# An antibody Fv against the TrpR-like protein YerC/YecD

The target was the TrpR-like protein YerC/YecD from the Terrabacteria group.

Target sequence: MEYKYKAMGEEINELYRAILKLNSIEECYKFFDDLCTINEIEAFGQRLEVAKLIDQKVTYQEIERRTGVSAATISKISKAYMYGPGGYKLIIEKLKD

Starting Fv, numbered sequentially along each chain: VH: EVQLVQSGPELKKPGASVKVSCKASGYTFTDYALNWVRQAPGQGLEWMGWIDTDTGKPTYADDFKGRFVFSLDTSVSTAYLQISSLKAEDTAVYYCERISPGNNWGQGTLVTVSS VL: DIQVTQSPSSLSASVGDRVTITCITSTDEVDLVNWYQQKPGKVPKLLISGNVYLQPGVPSRFSGSGSGTDFTLTISSLQPEDVATYYCLQLFDEPDTFGQGTKVEIK

Predicted starting complex, target first:
């Protein structure tokens, strides 16, 4: 078997097709509120915020101080940034307009 | 090109000290952390810990707390591994490795400890 | 600490054979495993990062898979230049932990 991504399948593709149909922040709130728990949404937002700070070369100590996120969690996010497929860098660039 | 160039082989007696250097080039040194990895002769790879090249803060695996010290000189883009009170079991190749997409390894430094 | 058990410790196969190397982690939370190749007398080289992401310049016959406790490196068609020792590394939680290595030889 040849895998390109960690989780693959038709049901995963359909999820991504649904996400690609979202056209506003309001539509995102509606869909993710139904799909996810509050804790899941907040965890995702936290990961993105930390990844943005890592991309800006903010030190781990300062990220911990600003966000209250543990050094262990910051390290995990940094490893995903460095060893992942570039998804954080991709979306961070797109968010700059 | 990204390069990590390590200092040459060392032959030491038990009880001595050694300092291995790892000079980086081809990128901004403080942008990427460095791992240190040990490989004893005929043995596998062993993670020793890492150093945050921005702050200089080291993290050591438990077996490497004490006699092993990671440090930096950012003015010359160089990381150091110092081993004090050398023992025969410290005989190994010591690698520095950049934590980055694409990943880069130094060529390794053989430290031989024998009486 | 997370234990990593790599198997087999060595294998011998013919050119063209499919080769599979497995690392089993002591917890099912691991979601970050790298695979390294070390050819005789050479420095290690990162082949696959993040369980599945093939590094630039690595031949497509190499692939990674797995999640939870079981992680696999596959060589779909073994070539003579693939003679090496292969290591997995879990780097999800510190301390990072290498598998003990798998020596791959040609029959």

All structures were computed, and the effect of every swap was inferred from them rather than measured.

## CDR-H3 and the surroundings of target Y83

With heavy I99M/S100G in place, the binder was predicted to outbind the running best, at this point the starting design. In CDR-H3, heavy M99 lay against target Y83 as the isoleucine had. Heavy S100 had only grazed target M82 and Y83, whereas the glycine formed a hydrogen bond to Y83 through its backbone. Dropping the side chain may have let the loop approach the tyrosine more closely, although the two swaps were not separated. Heavy T55 also came to touch target Q61, and both swaps were carried forward.

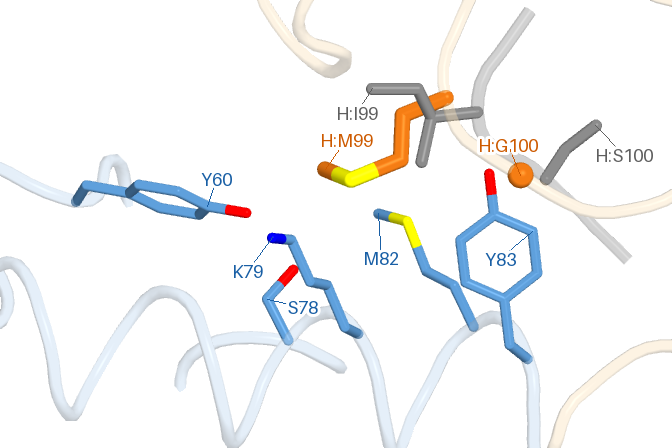
Heavy I99M/S100G near target K79, M82 and Y83, with old side chains in gray, new ones in orange and target residues in blue. Dashes in these pictures mark polar contacts in a single prediction; only those that persist from model to model count as bonds in the text.

The heavy Y32F plus light S49D/D96N variant was expected to bind far more weakly than the running best, and it could not be placed reliably on the target. Heavy Y32, in CDR-H1, had rested on target M82 and hydrogen-bonded to K57, using a hydroxyl that phenylalanine lacks. The framework residue light S49 had touched target Y83 and bonded to its backbone, perhaps an awkward place for a negative charge. Light D96, in CDR-L3, had made a salt bridge with target K79, which neutral asparagine cannot do. Any of these could have been responsible.

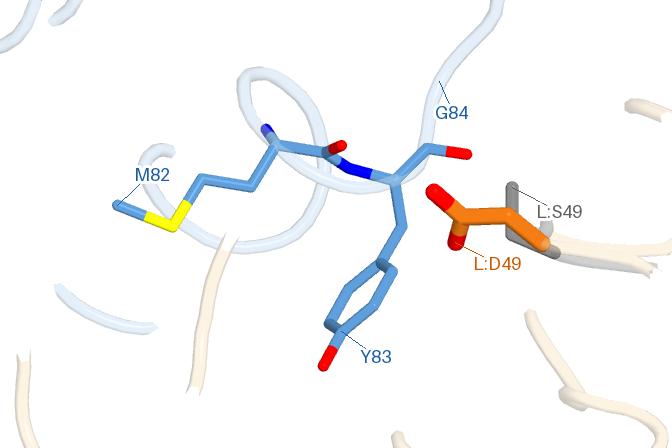
Light S49D near target M82, Y83 and G84, with the variant superimposed on the earlier design's pose.

Judged against the running best, the modelled hold of heavy Y32F plus light N34I was far looser, again with no dependable binding arrangement. Light N34, in CDR-L1, had only brushed target Y83, and isoleucine replaced its polar amide with a branched hydrocarbon. The recurrence of heavy Y32F cast suspicion on the loss of the hydrogen bond to target K57, but that swap was never tried alone.

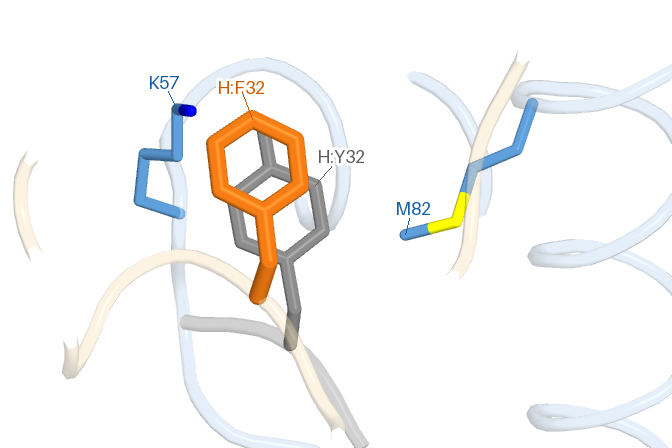
Heavy Y32F beside target K57 and M82.

## The patches around target Y60 and K79

Versus the running best, heavy A33F/D54Q plus light D96E was predicted to bind better. Heavy A33, in CDR-H1, had made no steady contact, but the phenylalanine reached target Y60 and gave it an aromatic partner. In CDR-H2, heavy Q54 stayed against target T59 without the aspartate's hydrogen bond. Light E96 kept the salt bridge to target K79 on a longer side chain.

Their neighbors shifted as well. Heavy W50 settled against target K79, light E94 gained a salt bridge to that lysine and a hydrogen bond to target S75, and heavy T55 left target Q61. The new aromatic contact and the fuller enclosure of K79 were both plausible sources of the gain. All three swaps joined the running best.

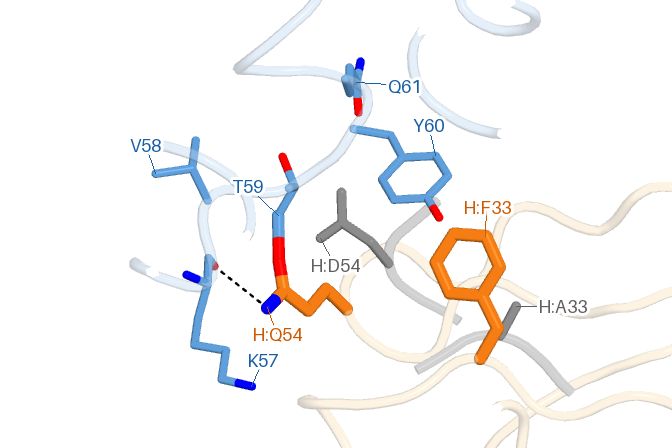
Heavy A33F/D54Q beside target K57, V58, T59, Y60 and Q61.

## CDR-L3 and the target lysines

The light L91D/E94L form of the binder was computed to grip the target far less tightly than the running best, and its position became uncertain. Light L91 had lain against target K79 and Y83 while its backbone hydrogen-bonded to K79. Aspartate put a charge in that nonpolar role, while leucine at light 94 could supply neither the salt bridge to K79 nor the side-chain bond to S75. Trading the places of an acid and a leucine preserved the net charge but probably mismatched the local chemistry.

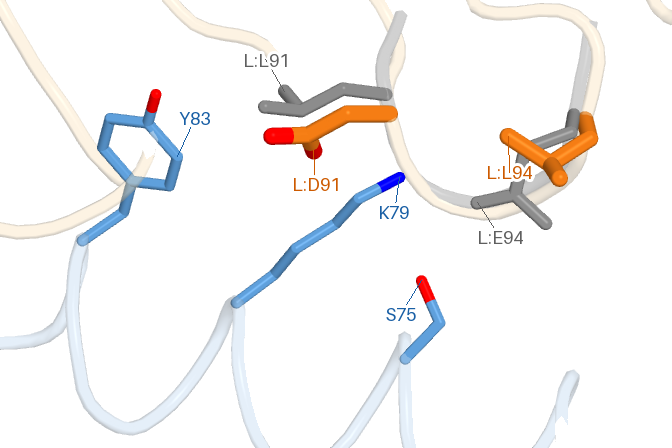
Light L91D/E94L near target S75, K79 and Y83, with the variant overlaid on the earlier design's pose.

With light V52G/L91D/F92D in place, the binder appeared in the prediction to fall far short of the running best, and no trustworthy complex emerged. Light V52, in CDR-L2, had touched target K4 and Y5, and light F92 had rested against target K76. Together with light L91, they supplied nonpolar surface that all three swaps stripped away. Acids might seem natural partners for lysines, but a lysine also has a long hydrocarbon stem, and covering those stems may have mattered more here than adding charge.

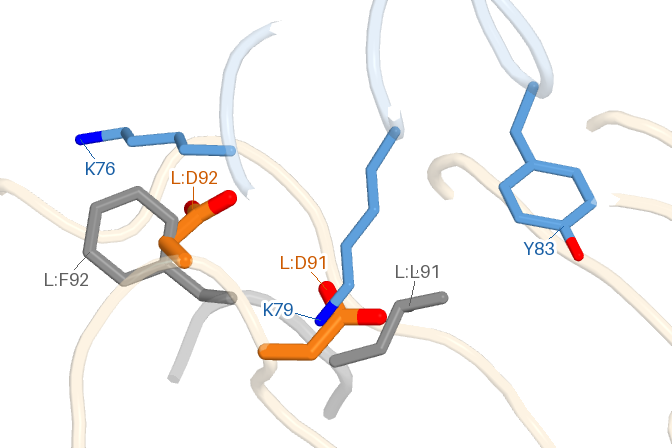
Light L91D/F92D beside target K76, K79 and Y83.

The light D31S/L91S variant was expected to show far weaker binding than the running best and likewise lacked a reliable placement. Light D31, in CDR-L1, had held target K6 by a salt bridge and a backbone hydrogen bond, and serine removed the charge. At light 91, serine was uncharged but offered little bulk to set against target K79 and Y83. Loss of the leucine's nonpolar surface could therefore account for this result and the aspartate results alike, though the accompanying swaps left that unproven.

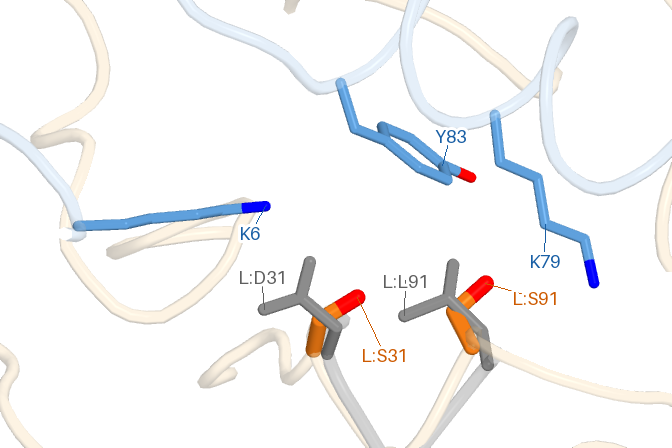
Light D31S/L91S beside target K6, K79 and Y83.

## Contacts across the heavy and light loops

Compared with the running best, heavy G100L plus light D31Q had a far looser predicted hold, with no convincing fit to the target. Leucine added bulk where the backbone of heavy G100 had bonded to target Y83, and may have crowded that close approach. Glutamine at light 31, like serine before it, could not form the salt bridge to target K6.

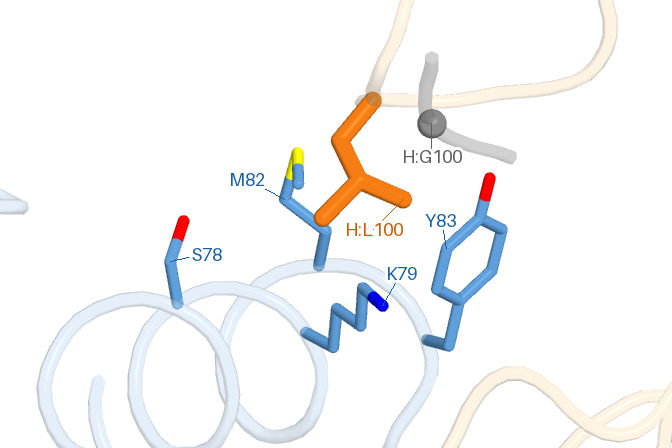
Heavy G100L near target S78, K79, M82 and Y83, with the variant superimposed on the earlier design's pose.

Versus the running best, heavy F33A plus light E94Q was computed to bind far worse. Restoring alanine at heavy 33 gave up the contact with target Y60. Light Q94, similar to glutamate in shape but neutral, lost the salt bridge to target K79 and only skimmed S75. Heavy W50 also came away from K79, and light D93 lost its salt bridge to target K76. Much of the network acquired with heavy A33F/D54Q and light D96E was thus undone, suggesting that these contacts supported one another.

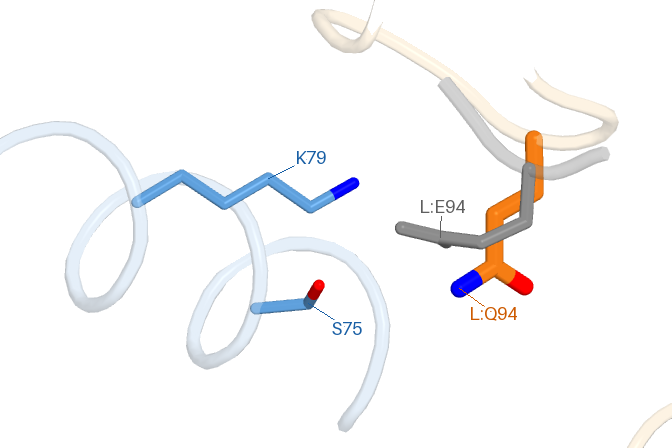
Light E94Q beside target S75 and K79.

The light L32V/V52A form was predicted to grip the target far less tightly than the running best. Both swaps merely shortened a nonpolar side chain, yet light V32, in CDR-L1, no longer kept hold of target K79, and light A52 retained target K4 but lost Y5. Farther away, heavy P101 left target M82, and the hydrogen bonds from the light D31 backbone to target K6 and from light E94 to target S75 disappeared. The longer side chains may have helped seat the whole Fv.

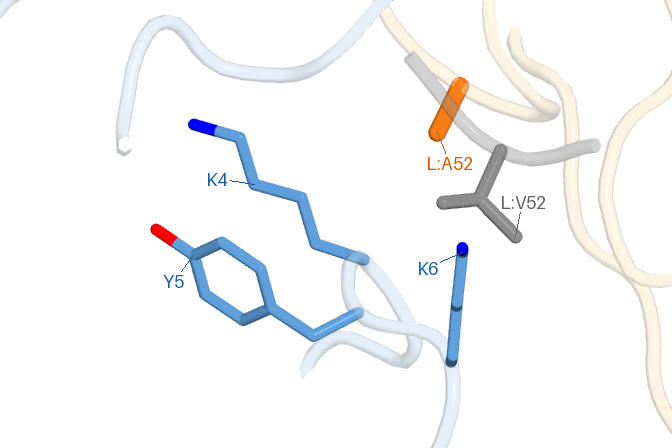
Light V52A beside target K4, Y5 and K6.

## The CDR3 loops and target M82

With heavy P101V plus light L91R in place, the modelled binder appeared to underperform the running best by a wide margin, and its docking was unresolved. Heavy P101 had leaned on target M82; valine remained nonpolar but lacked the ring that constrains the backbone. Arginine at light 91 brought a long, positive side chain next to target K79, where repulsion and crowding were both plausible.

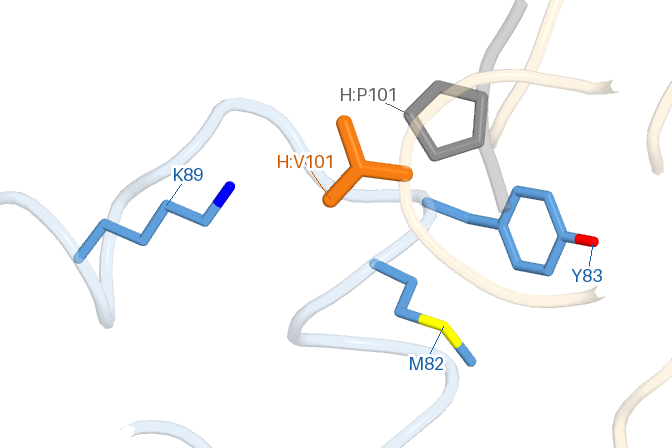
Heavy P101V near target M82, Y83 and K89, with the variant overlaid on the earlier design's pose.

The heavy P101R plus light F92W variant was expected to bind more strongly than the running best. Heavy R101 formed a backbone-to-backbone hydrogen bond with target M82, lay against Y83 and bonded to the backbone of G84. Unlike proline, arginine has a backbone NH to donate, along with a long polar side chain. Proline was evidently dispensable, which turned suspicion in the preceding variant toward light L91R without clearing the valine.

Light W92 kept an aromatic ring against target K76 and added a hydrogen bond to it through its own backbone, while heavy T55 gained contact with target T59. Both swaps were retained, their separate shares unknown.

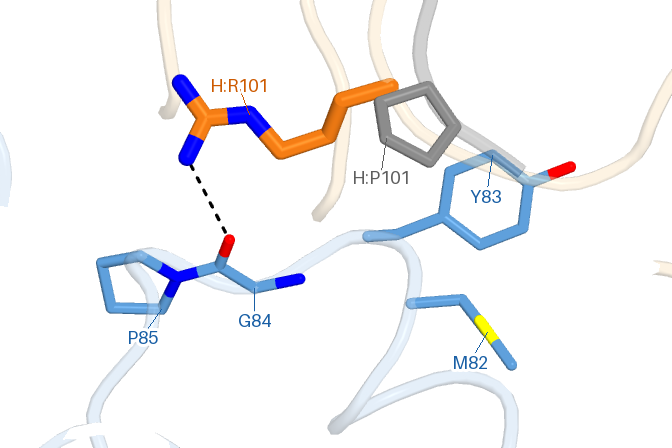
Heavy P101R beside target M82, Y83, G84 and P85.

## The light chain between target K6, K79 and Y83

Judged against the running best, the computed hold of heavy D52E plus light G50N was firmer. Light G50, in CDR-L2, had scarcely reached target K6. The asparagine hydrogen-bonded to that lysine and rested against target Y83, linking residues far apart in the target's sequence, and neighboring light N51 also met K6. In CDR-H2, heavy D52 had made no steady contact and the glutamate only grazed target Y60. The contacts pointed to the light swap as the likelier contributor, and both were carried forward.

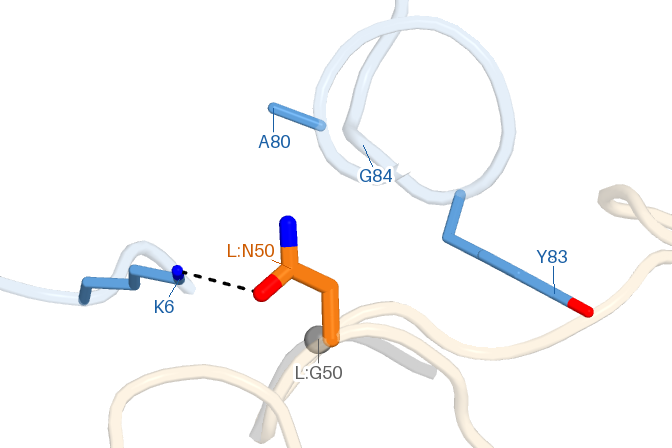
Light G50N among target K6, A80, Y83 and G84.

Versus the running best, heavy F33L plus light L91I was predicted to bind worse. Heavy L33 still touched target Y60, though without an aromatic ring, and light I91 kept the leucine's contacts with target K79 and Y83. Elsewhere, heavy D31 gained a salt bridge to target K57, and light N50 bonded to the backbone of K79. However, heavy R101 lost its bond to target G84, light D31 lost its backbone bond to target K6, and light N34, which by then rested on Y83, came away. The direct contacts did not explain the decline, but these shifts suggested an altered fit.

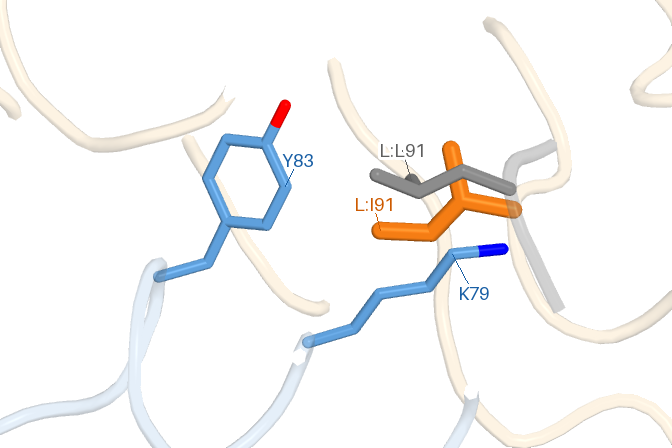
Light L91I beside target K79 and Y83.

The heavy T55A plus light N50L/L91I form was modelled as gripping the target less tightly than the running best. Heavy A55 kept only a glancing contact with target T59, and light L50 stayed against target Y83 but could not make the amide's hydrogen bond to K6. Light I91 again kept its own contacts, while light N34 and the light D31 backbone lost theirs as before. Heavy G100 also lost its bond to Y83. The repeated losses hinted that isoleucine, which branches nearer the backbone than leucine, disturbed its surroundings.

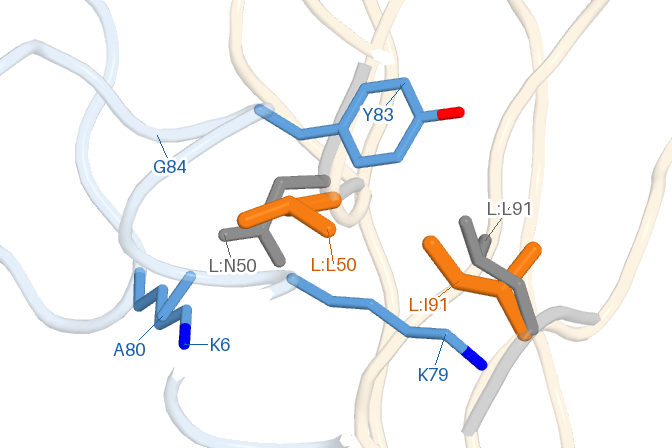
Light N50L/L91I among target K6, K79, A80, Y83 and G84.

## What the target asks of a binder

The best design overall carried heavy A33F/D52E/D54Q/I99M/S100G/P101R and light G50N/F92W/D96E. It had a confidently modelled interface and was predicted to bind far better than the starting Fv.

Final Fv: VH: EVQLVQSGPELKKPGASVKVSCKASGYTFTDYFLNWVRQAPGQGLEWMGWIETQTGKPTYADDFKGRFVFSLDTSVSTAYLQISSLKAEDTAVYYCERMGRGNNWGQGTLVTVSS VL: DIQVTQSPSSLSASVGDRVTITCITSTDEVDLVNWYQQKPGKVPKLLISNNVYLQPGVPSRFSGSGSGTDFTLTISSLQPEDVATYYCLQLWDEPETFGQGTKVEIK

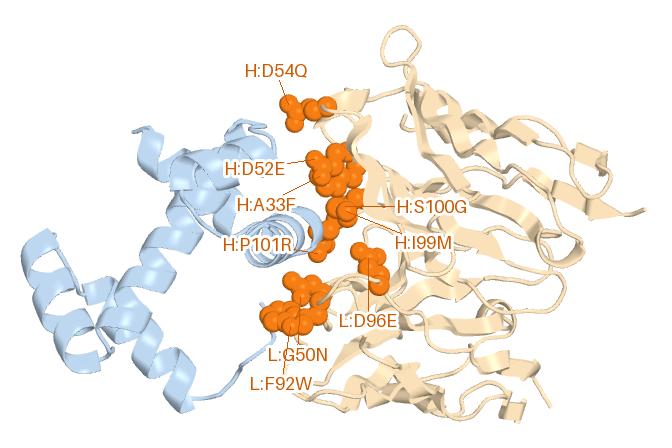
The whole final complex, with the target in pale blue, the binder in pale orange and side chains that differ from the start as orange spheres.

The predictions favored surrounding target Y83 from both chains, with methionine at heavy 99, glycine at heavy 100, arginine at heavy 101, leucine at light 91 and the small polar residues at light 34, 49 and 50. Hydrogen bonds to the backbone of target M82, Y83 and G84 accompanied this packing.

For the target lysines, the predictions favored charge partners combined with nonpolar cover. Target K79 took glutamates at light 94 and 96 alongside light L32, light L91 and heavy W50, while target K76 took light D93 and an aromatic ring at light 92. Target K6 was held by an acid at light 31 and an amide at light 50, with light V52 covering nearby Y5. On the heavy side, the favored design set phenylalanine at 33 against target Y60, tyrosine at 32 against M82, and Q54 and T55 against T59.

The predictions disfavored variants that neutralized the lysine-binding acids, shortened the nonpolar side chains, removed the hydroxyl of heavy Y32, put leucine at heavy 100 or replaced light L91, especially with a polar or charged residue. Since every variant combined swaps, these preferences are better supported as a pattern than at any single position.